Binder design against a cyanobacterial WXG100 protein

The site posed a problem of mixed chemistry: a long, mostly helical surface on which aromatic and aliphatic side chains lay among acids and amides. A binder had to cover the oily parts without stranding the polar groups beside them. The target was a WXG100 family type VII secretion target from Cyanophyceae. All structures and binding effects here were computed rather than measured, and may be mistaken.

Target sequence: MAEQTSFDLEDAKDLREQLQQFYETQRQEWSRVLSQWENLKGVWHDNQFDSFEPLFEKLKSTYSDGERECESYLVFLNQQIKVAEERRQKLGNLPNL

Starting binder: PDIAAAILRRARDRDLSPRNPSYRVLRRKARRFRASSDDDDDNRPLSRIVAFLGPFLVLILAILDVFDSF

Modelled complex:
Amino acid sequence: MAEQTSFDLEDAKDLREQLQQFYETQRQEWSRVLSQWENLKGVWHDNQFDSFEPLFEKLKSTYSDGERECESYLVFLNQQIKVAEERRQKLGNLPNL
Amino acid sequence: PDIAAAILRRARDRDLSPRNPSYRVLRRKARRFRASSDDDDDNRPLSRIVAFLGPFLVLILAILDVFDSF
């Protein structure tokens, strides 16, 4: 019978940590982009800016979609980790261990 | 004068992961997790997310470089 590894708890925890760290860094840098964009909109009023503005608005929309998907996956992954931890906790309550 | 071209040029020059979390490390962890899971439906969102994170951070940092120059 083939051995099955349907969920590796330690690999999932490693992935969660790396995703959370990377995503948090990216959110922080993106927040700085948005802040600087608002400042530029207040002082920059030429044709160059007008041509770029719709491209930046599309970029904001694209980023927001990716952010939503990443957050949904992190919720899903965290739920799977919690379920796996509860299973391991039940097994760890065996008398010899 | 093309702001988009300046951003793309800066992004090309920054073809590295950000300082704190390494994109290479993230890709390796994601690959390892996918290999330990047989459910393709659970792995499709992960592949899209990994493809979103690293390249977009490079683009974000390039945008910051260009915006800081004004």
């Amino acid at each position: 019978m083939a051995e099955q590894t349907s969920f590796d708890l330690e690999d999932a925890k490693d992935l969660r940590e790396q995703l959370q760290q990377f995503y948090e860094t990216q959110r922080q840098e993106w927040s700085r982009v948005l802040s600087q964009w608002e400042n530029l909109k207040g002082v920059w009023h030429d044709n160059q800016f007008d041509s770029f503005e719709p491209l930046f608005e599309k970029l904001k929309s694209t980023y927001s979609d990716g952010e939503r998907e990443c957050e949904s996956y992190l919720v899903f992954l965290n739920q799977q980790i919690k379920v796996a931890e509860e299973r391991r906790q039940k097994l760890g309550n065996l008398p010899n261990l | 004068p093309d702001i988009a071209a300046a951003i793309l040029r800066r992004a090309r020059d920054r073809d590295l992961s950000p300082r704190n979390p390494s994109y290479r490390v993230l890709r390796r962890k994601a690959r390892r997790f996918r290999a330990s899971s047989d459910d393709d439906d659970d792995n499709r969102p992960l592949s899209r997310i990994v493809a979103f994170l690293g390249p977009f951070l490079v683009l974000i940092l390039a945008i910051l470089d260009v915006f800081d120059s004004f």

The binder was a three-helix protein of 70 residues. Each round made one or more swaps in the baseline, the best binder so far, and was compared with it.

The first round changed phenylalanine 56 to methionine in the third helix, where the ring had rested against the target's Leu59 and Tyr63. The variant ranked higher and became the baseline. Methionine kept those partners and reached the target's Gln26, as did the backbone of binder Leu57 through a hydrogen bond. A flexible chain probably fitted this partly polar spot better than a rigid ring.

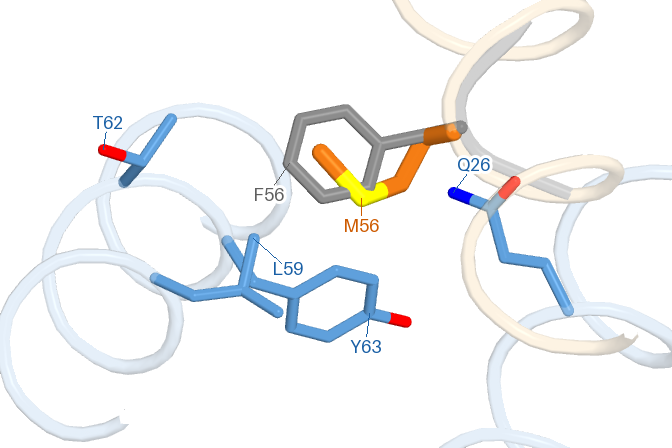
Phenylalanine 56 to methionine, with the old side chain gray, the new one orange, and target Gln26, Leu59, Thr62 and Tyr63 blue. The close-ups each come from a single predicted structure, whose polar contacts are dashed; some don't hold up in repeat predictions, and the text doesn't count them.

Round two changed isoleucine 3 to threonine in the first helix, where it had lain against the target's Trp44 and Phe52. This was a poorer predicted binder. Threonine held no lasting contact, and binder Ile7 also lost the target's Phe52. The aromatic patch likely needed a larger, nonpolar partner.

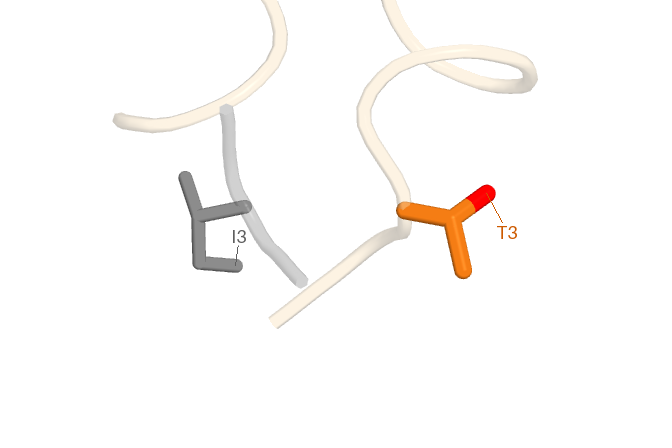
Isoleucine 3 to threonine, with the old binder laid onto the new pose and no target residue near enough to draw.

Round three paired leucine 64 to threonine with phenylalanine 70 to tryptophan. The leucine had met the target's Glu29, Arg32 and Val33, and the terminal phenylalanine its Leu40 and Trp44. The ranking hardly moved. Threonine only grazed Val33, while tryptophan kept the old partners. Both sites seemed tolerant, though opposing effects could have cancelled.

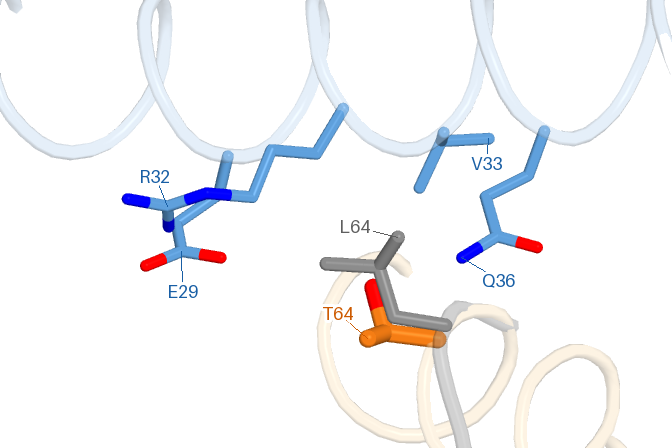
Leucine 64 to threonine, beside target Glu29, Arg32, Val33 and Gln36.

Next came leucine 57 to threonine, at a third-helix position that had touched the target's Phe22, Gln26 and Glu29. It ranked about level. Threonine gave up the packing and hydrogen-bonded to Gln26, while binder Leu61 and Leu64 lost Glu29. Either the polar contact compensated or the packing had mattered little.

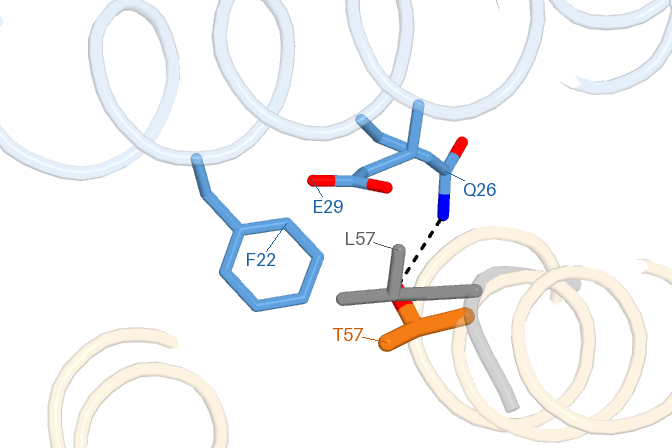
Leucine 57 to threonine, near target Phe22, Gln26 and Glu29.

Round five changed only phenylalanine 70 to leucine, replacing the ring that lay on the target's Leu40 and Trp44. The variant ranked much like the baseline. Leucine kept both contacts, as tryptophan had, suggesting that hydrophobic side chains of various shapes would serve.

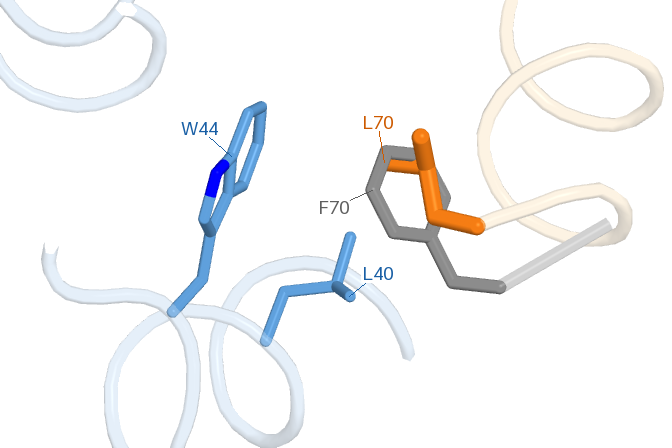
Phenylalanine 70 to leucine, with target Leu40 and Trp44.

In round six the swap was leucine 26 to arginine, in the second helix, where leucine had nestled among the target's Gln18, Leu19 and Phe22. The design ranked far worse. Arginine found no stable partner, binder Tyr23 lost the target's Phe22, and binder Lys29 lost its packing against the target's Asp14 and Gln18. A long, charged side chain probably could not settle on this largely nonpolar patch and disturbed its neighbours.

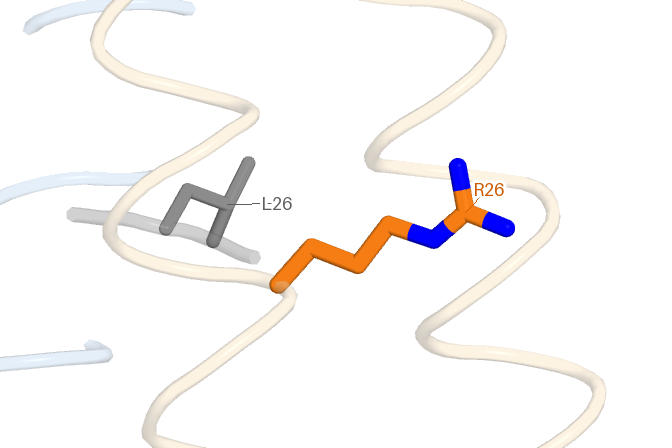
Leucine 26 to arginine, with the old binder laid onto the new pose and no target residue within drawing range.

Round seven combined alanine 4 to arginine with phenylalanine 67 to tyrosine. The alanine had just brushed the target's Phe52 and Leu55, while the phenylalanine, late in the third helix, had sat among its Gln36, Trp37, Leu40, Phe52 and Phe56. The pair ranked far lower. The complex could not be modelled reliably, so the new contacts were unknown. A charge near hydrophobic residues or a hydroxyl in an aromatic pocket could each have been costly, but neither swap was tested alone.

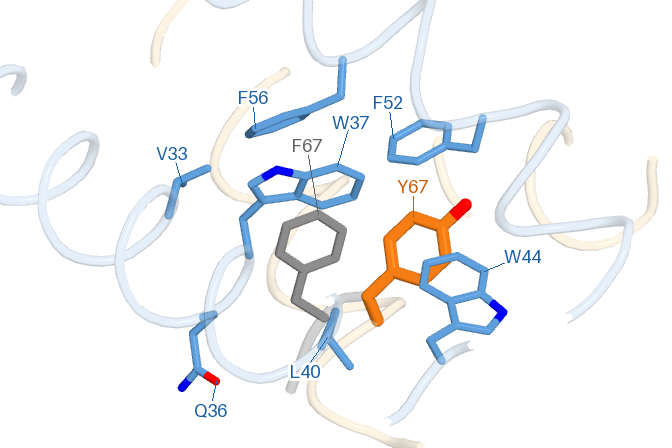
Phenylalanine 67 to tyrosine, with the variant laid onto the earlier pose among target residues including Trp37, Leu40, Phe52 and Phe56.

Round eight changed leucine 57 to alanine, trimming the side chain that had met the target's Phe22, Gln26 and Glu29. Its rank was essentially unchanged. Alanine retained only Phe22, and the backbone of binder Leu53 took up a hydrogen bond to Gln26. With threonine also tolerated, leucine's bulk appeared dispensable here.

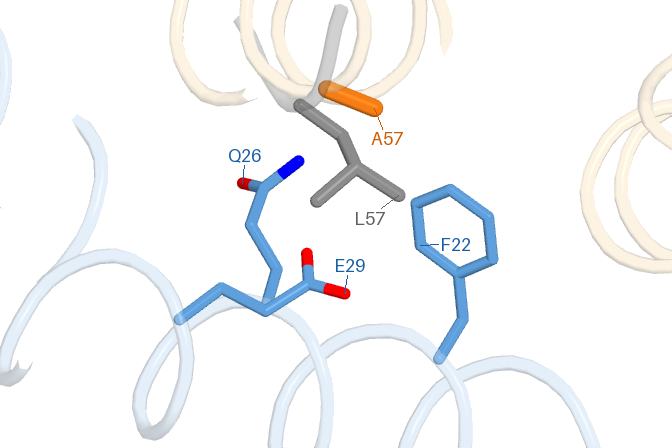
Leucine 57 to alanine, beside target Phe22, Gln26 and Glu29.

The ninth round tried leucine 64 to phenylalanine, at the position facing the target's Glu29, Arg32 and Val33. It ranked neither better nor worse. The ring traded Glu29 for the target's Gln36, and binder Phe67 gained Val33. These mostly polar surroundings seemed to care little about side-chain size.

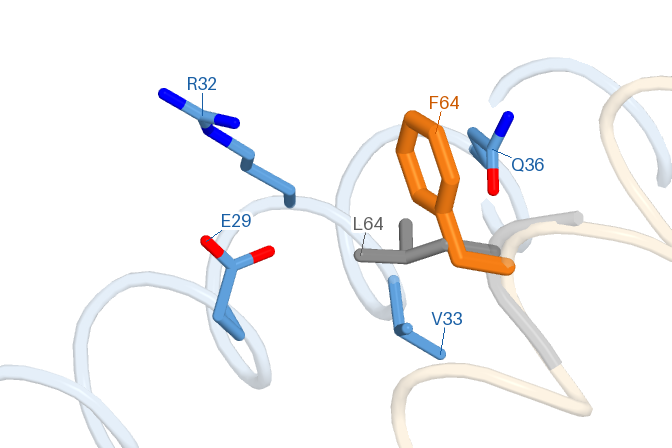
Leucine 64 to phenylalanine, with target Glu29, Arg32, Val33 and Gln36.

Round ten joined lysine 29 to arginine with aspartate 38 to asparagine. The second-helix lysine had formed a salt bridge with the target's Asp14 and touched its Gln18, while the loop aspartate had skimmed its Thr5. The ranking held steady. Arginine kept the bridge but lost Gln18, and asparagine made no lasting contact. Both were conservative swaps that probably altered little.

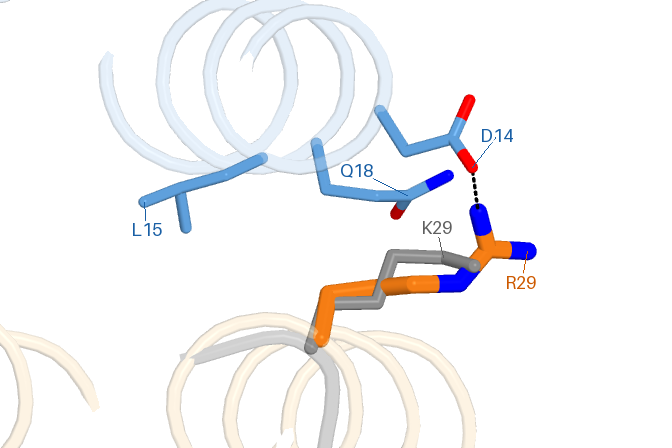
Lysine 29 to arginine, near target Asp14, Leu15 and Gln18.

Round eleven changed arginine 48 to lysine, at a third-helix salt bridge with the target's Glu69. The two designs ranked alike. Lysine made only glancing contact with Glu69, so the bridge apparently contributed little, as is common when water competes for both charges.

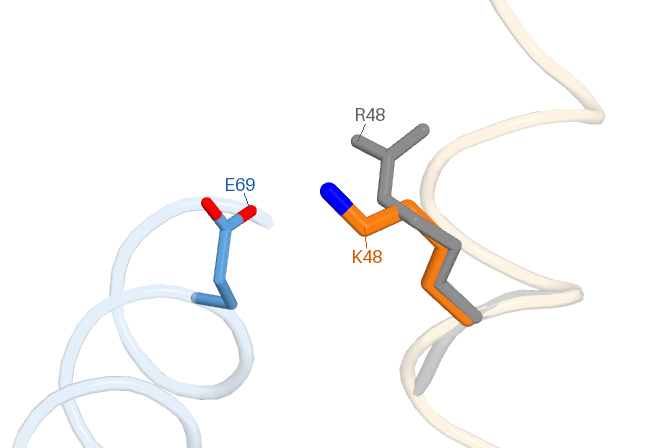
Arginine 48 to lysine, opposite target Glu69.

Round twelve brought phenylalanine 33 to tyrosine together with proline 45 to arginine. The second-helix phenylalanine had contacted the target's Phe7, Asp11, Ala12 and Leu15, and the proline, early in the third helix, had lightly touched its Glu69 and Tyr73. The result was a better predicted binder, and both swaps joined Met56 in the baseline. Tyrosine exchanged Asp11 for the target's Leu77. Arginine lay against Tyr73 and hydrogen-bonded to the target's Ser72, while binder Asp42 gained a hydrogen bond to Tyr73. Longer reach, added polar contacts or removing a helical proline may have helped, but the credit could not be divided.

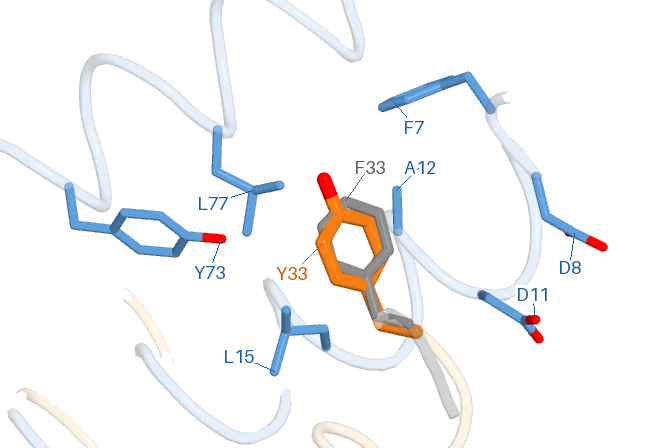
Phenylalanine 33 to tyrosine, among target residues including Phe7, Ala12, Leu15, Tyr73 and Leu77.

Round thirteen combined lysine 29 to alanine with leucine 57 to threonine. The lysine had bridged to the target's Asp14 and touched its Gln18, and the leucine had met its Phe22, Gln26 and Glu29. This ranked on a par with the baseline. Alanine stayed against Asp14 and Gln18 without a salt bridge, and threonine again hydrogen-bonded to Gln26. The charge at binder position 29 looked optional.

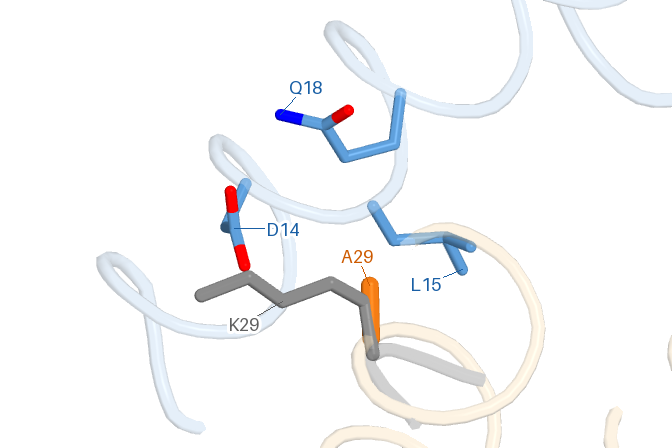
Lysine 29 to alanine, with target Asp14, Leu15 and Gln18.

In round fourteen, serine 36 to arginine accompanied leucine 57 to threonine. The second-helix serine had grazed the target's Ser6, Phe7, Asp8 and Asp11, and the leucine had lain on its Phe22, Gln26 and Glu29. No real shift in rank followed. Arginine formed salt bridges with Asp8 and Asp11, and threonine bonded to Gln26. The new bridges may only have repaid the cost of shedding water.

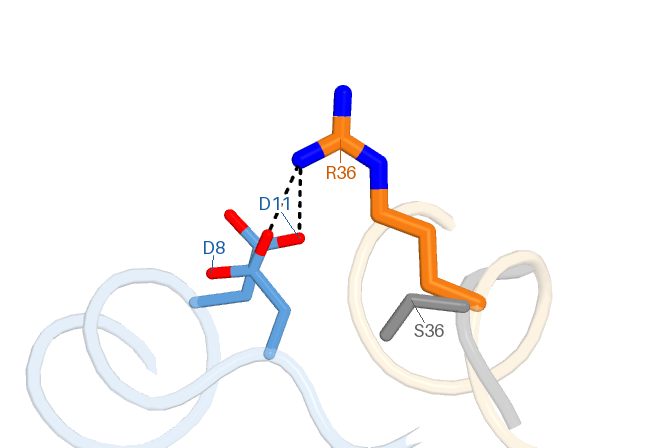
Serine 36 to arginine, facing target Asp8 and Asp11.

Round fifteen paired lysine 29 to alanine with aspartate 38 to proline, replacing the partner of the target's Asp14 and Gln18 and a loop residue that skirted its Thr5. It ranked about the same. Alanine again kept contact without the bridge, and proline brushed the target's Ser6. The loop position was probably too peripheral to matter much.

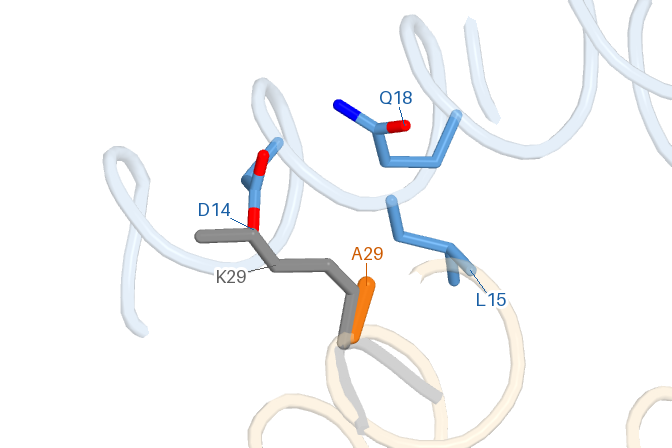
Lysine 29 to alanine, shown beside target Asp14, Leu15 and Gln18.

Round sixteen changed aspartate 15 to arginine, at a first-helix position with no persistent target contact. The ranking stayed put. Arginine found no partner either, so the charge reversal likely fell outside the interface.

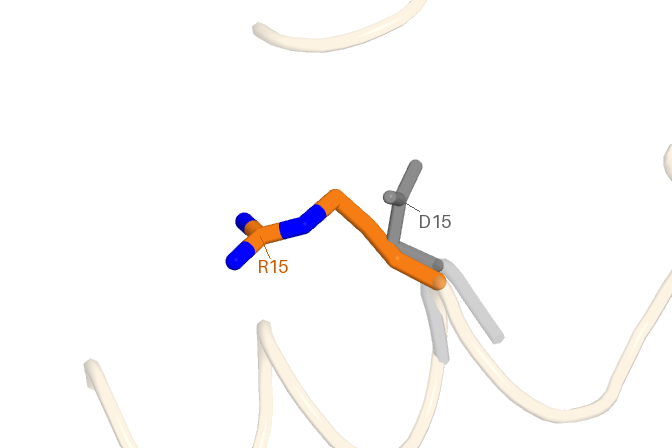
Aspartate 15 to arginine, with no target residue close enough to show.

Round seventeen tested serine 36 to arginine alone, where serine had lightly met the target's Ser6, Phe7, Asp8 and Asp11. It ranked no higher or lower to speak of. The bridges to Asp8 and Asp11 returned, suggesting that charge pairing at this edge added little even without an accompanying swap.

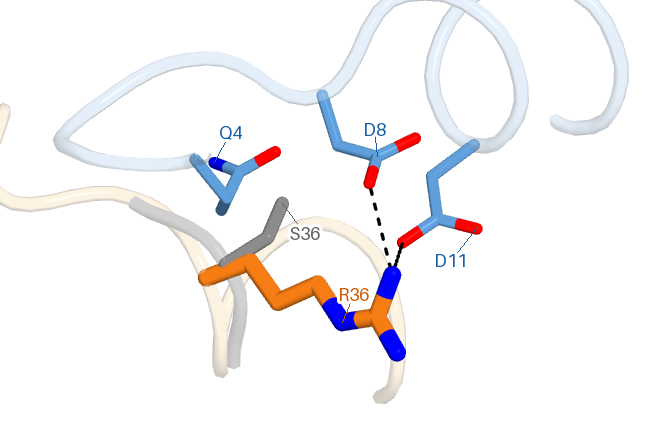
Serine 36 to arginine, near target Gln4, Asp8 and Asp11.

The best design was the round twelve baseline, carrying Tyr33, Arg45 and Met56. It ranked better than the start, and its interface was predicted with confidence.

Final binder: PDIAAAILRRARDRDLSPRNPSYRVLRRKARRYRASSDDDDDNRRLSRIVAFLGPMLVLILAILDVFDSF

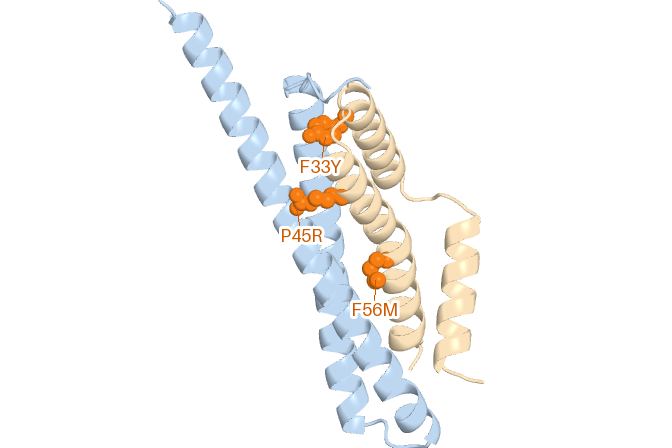
The final complex, with the target pale blue, the binder pale orange and the side chains that differ from the start as orange spheres.

The predictions favored nonpolar cover for the target's hydrophobic patches: binder Leu26 against target Leu19 and Phe22, and binder Ile3 against target Trp44 and Phe52. Binder Phe67 filled the pocket around target Trp37 and Phe56, though its own importance was never isolated. Flexible methionine was preferred to phenylalanine at binder position 56, and Tyr33 with Arg45 was favored as a pair near target Leu15, Ser72, Tyr73 and Leu77. Binder Ile49, Phe52, Leu53 and Ile60 also lined the interface but went untested.

Binder positions 57 and 64 accepted varied side chains, position 70 accepted other hydrophobic ones, and salt bridges from positions 29, 36 and 48 made little predicted difference. What the predictions disfavored was a charged arginine at binder position 26, a small polar threonine at position 3, and the combination of Arg4 with Tyr67.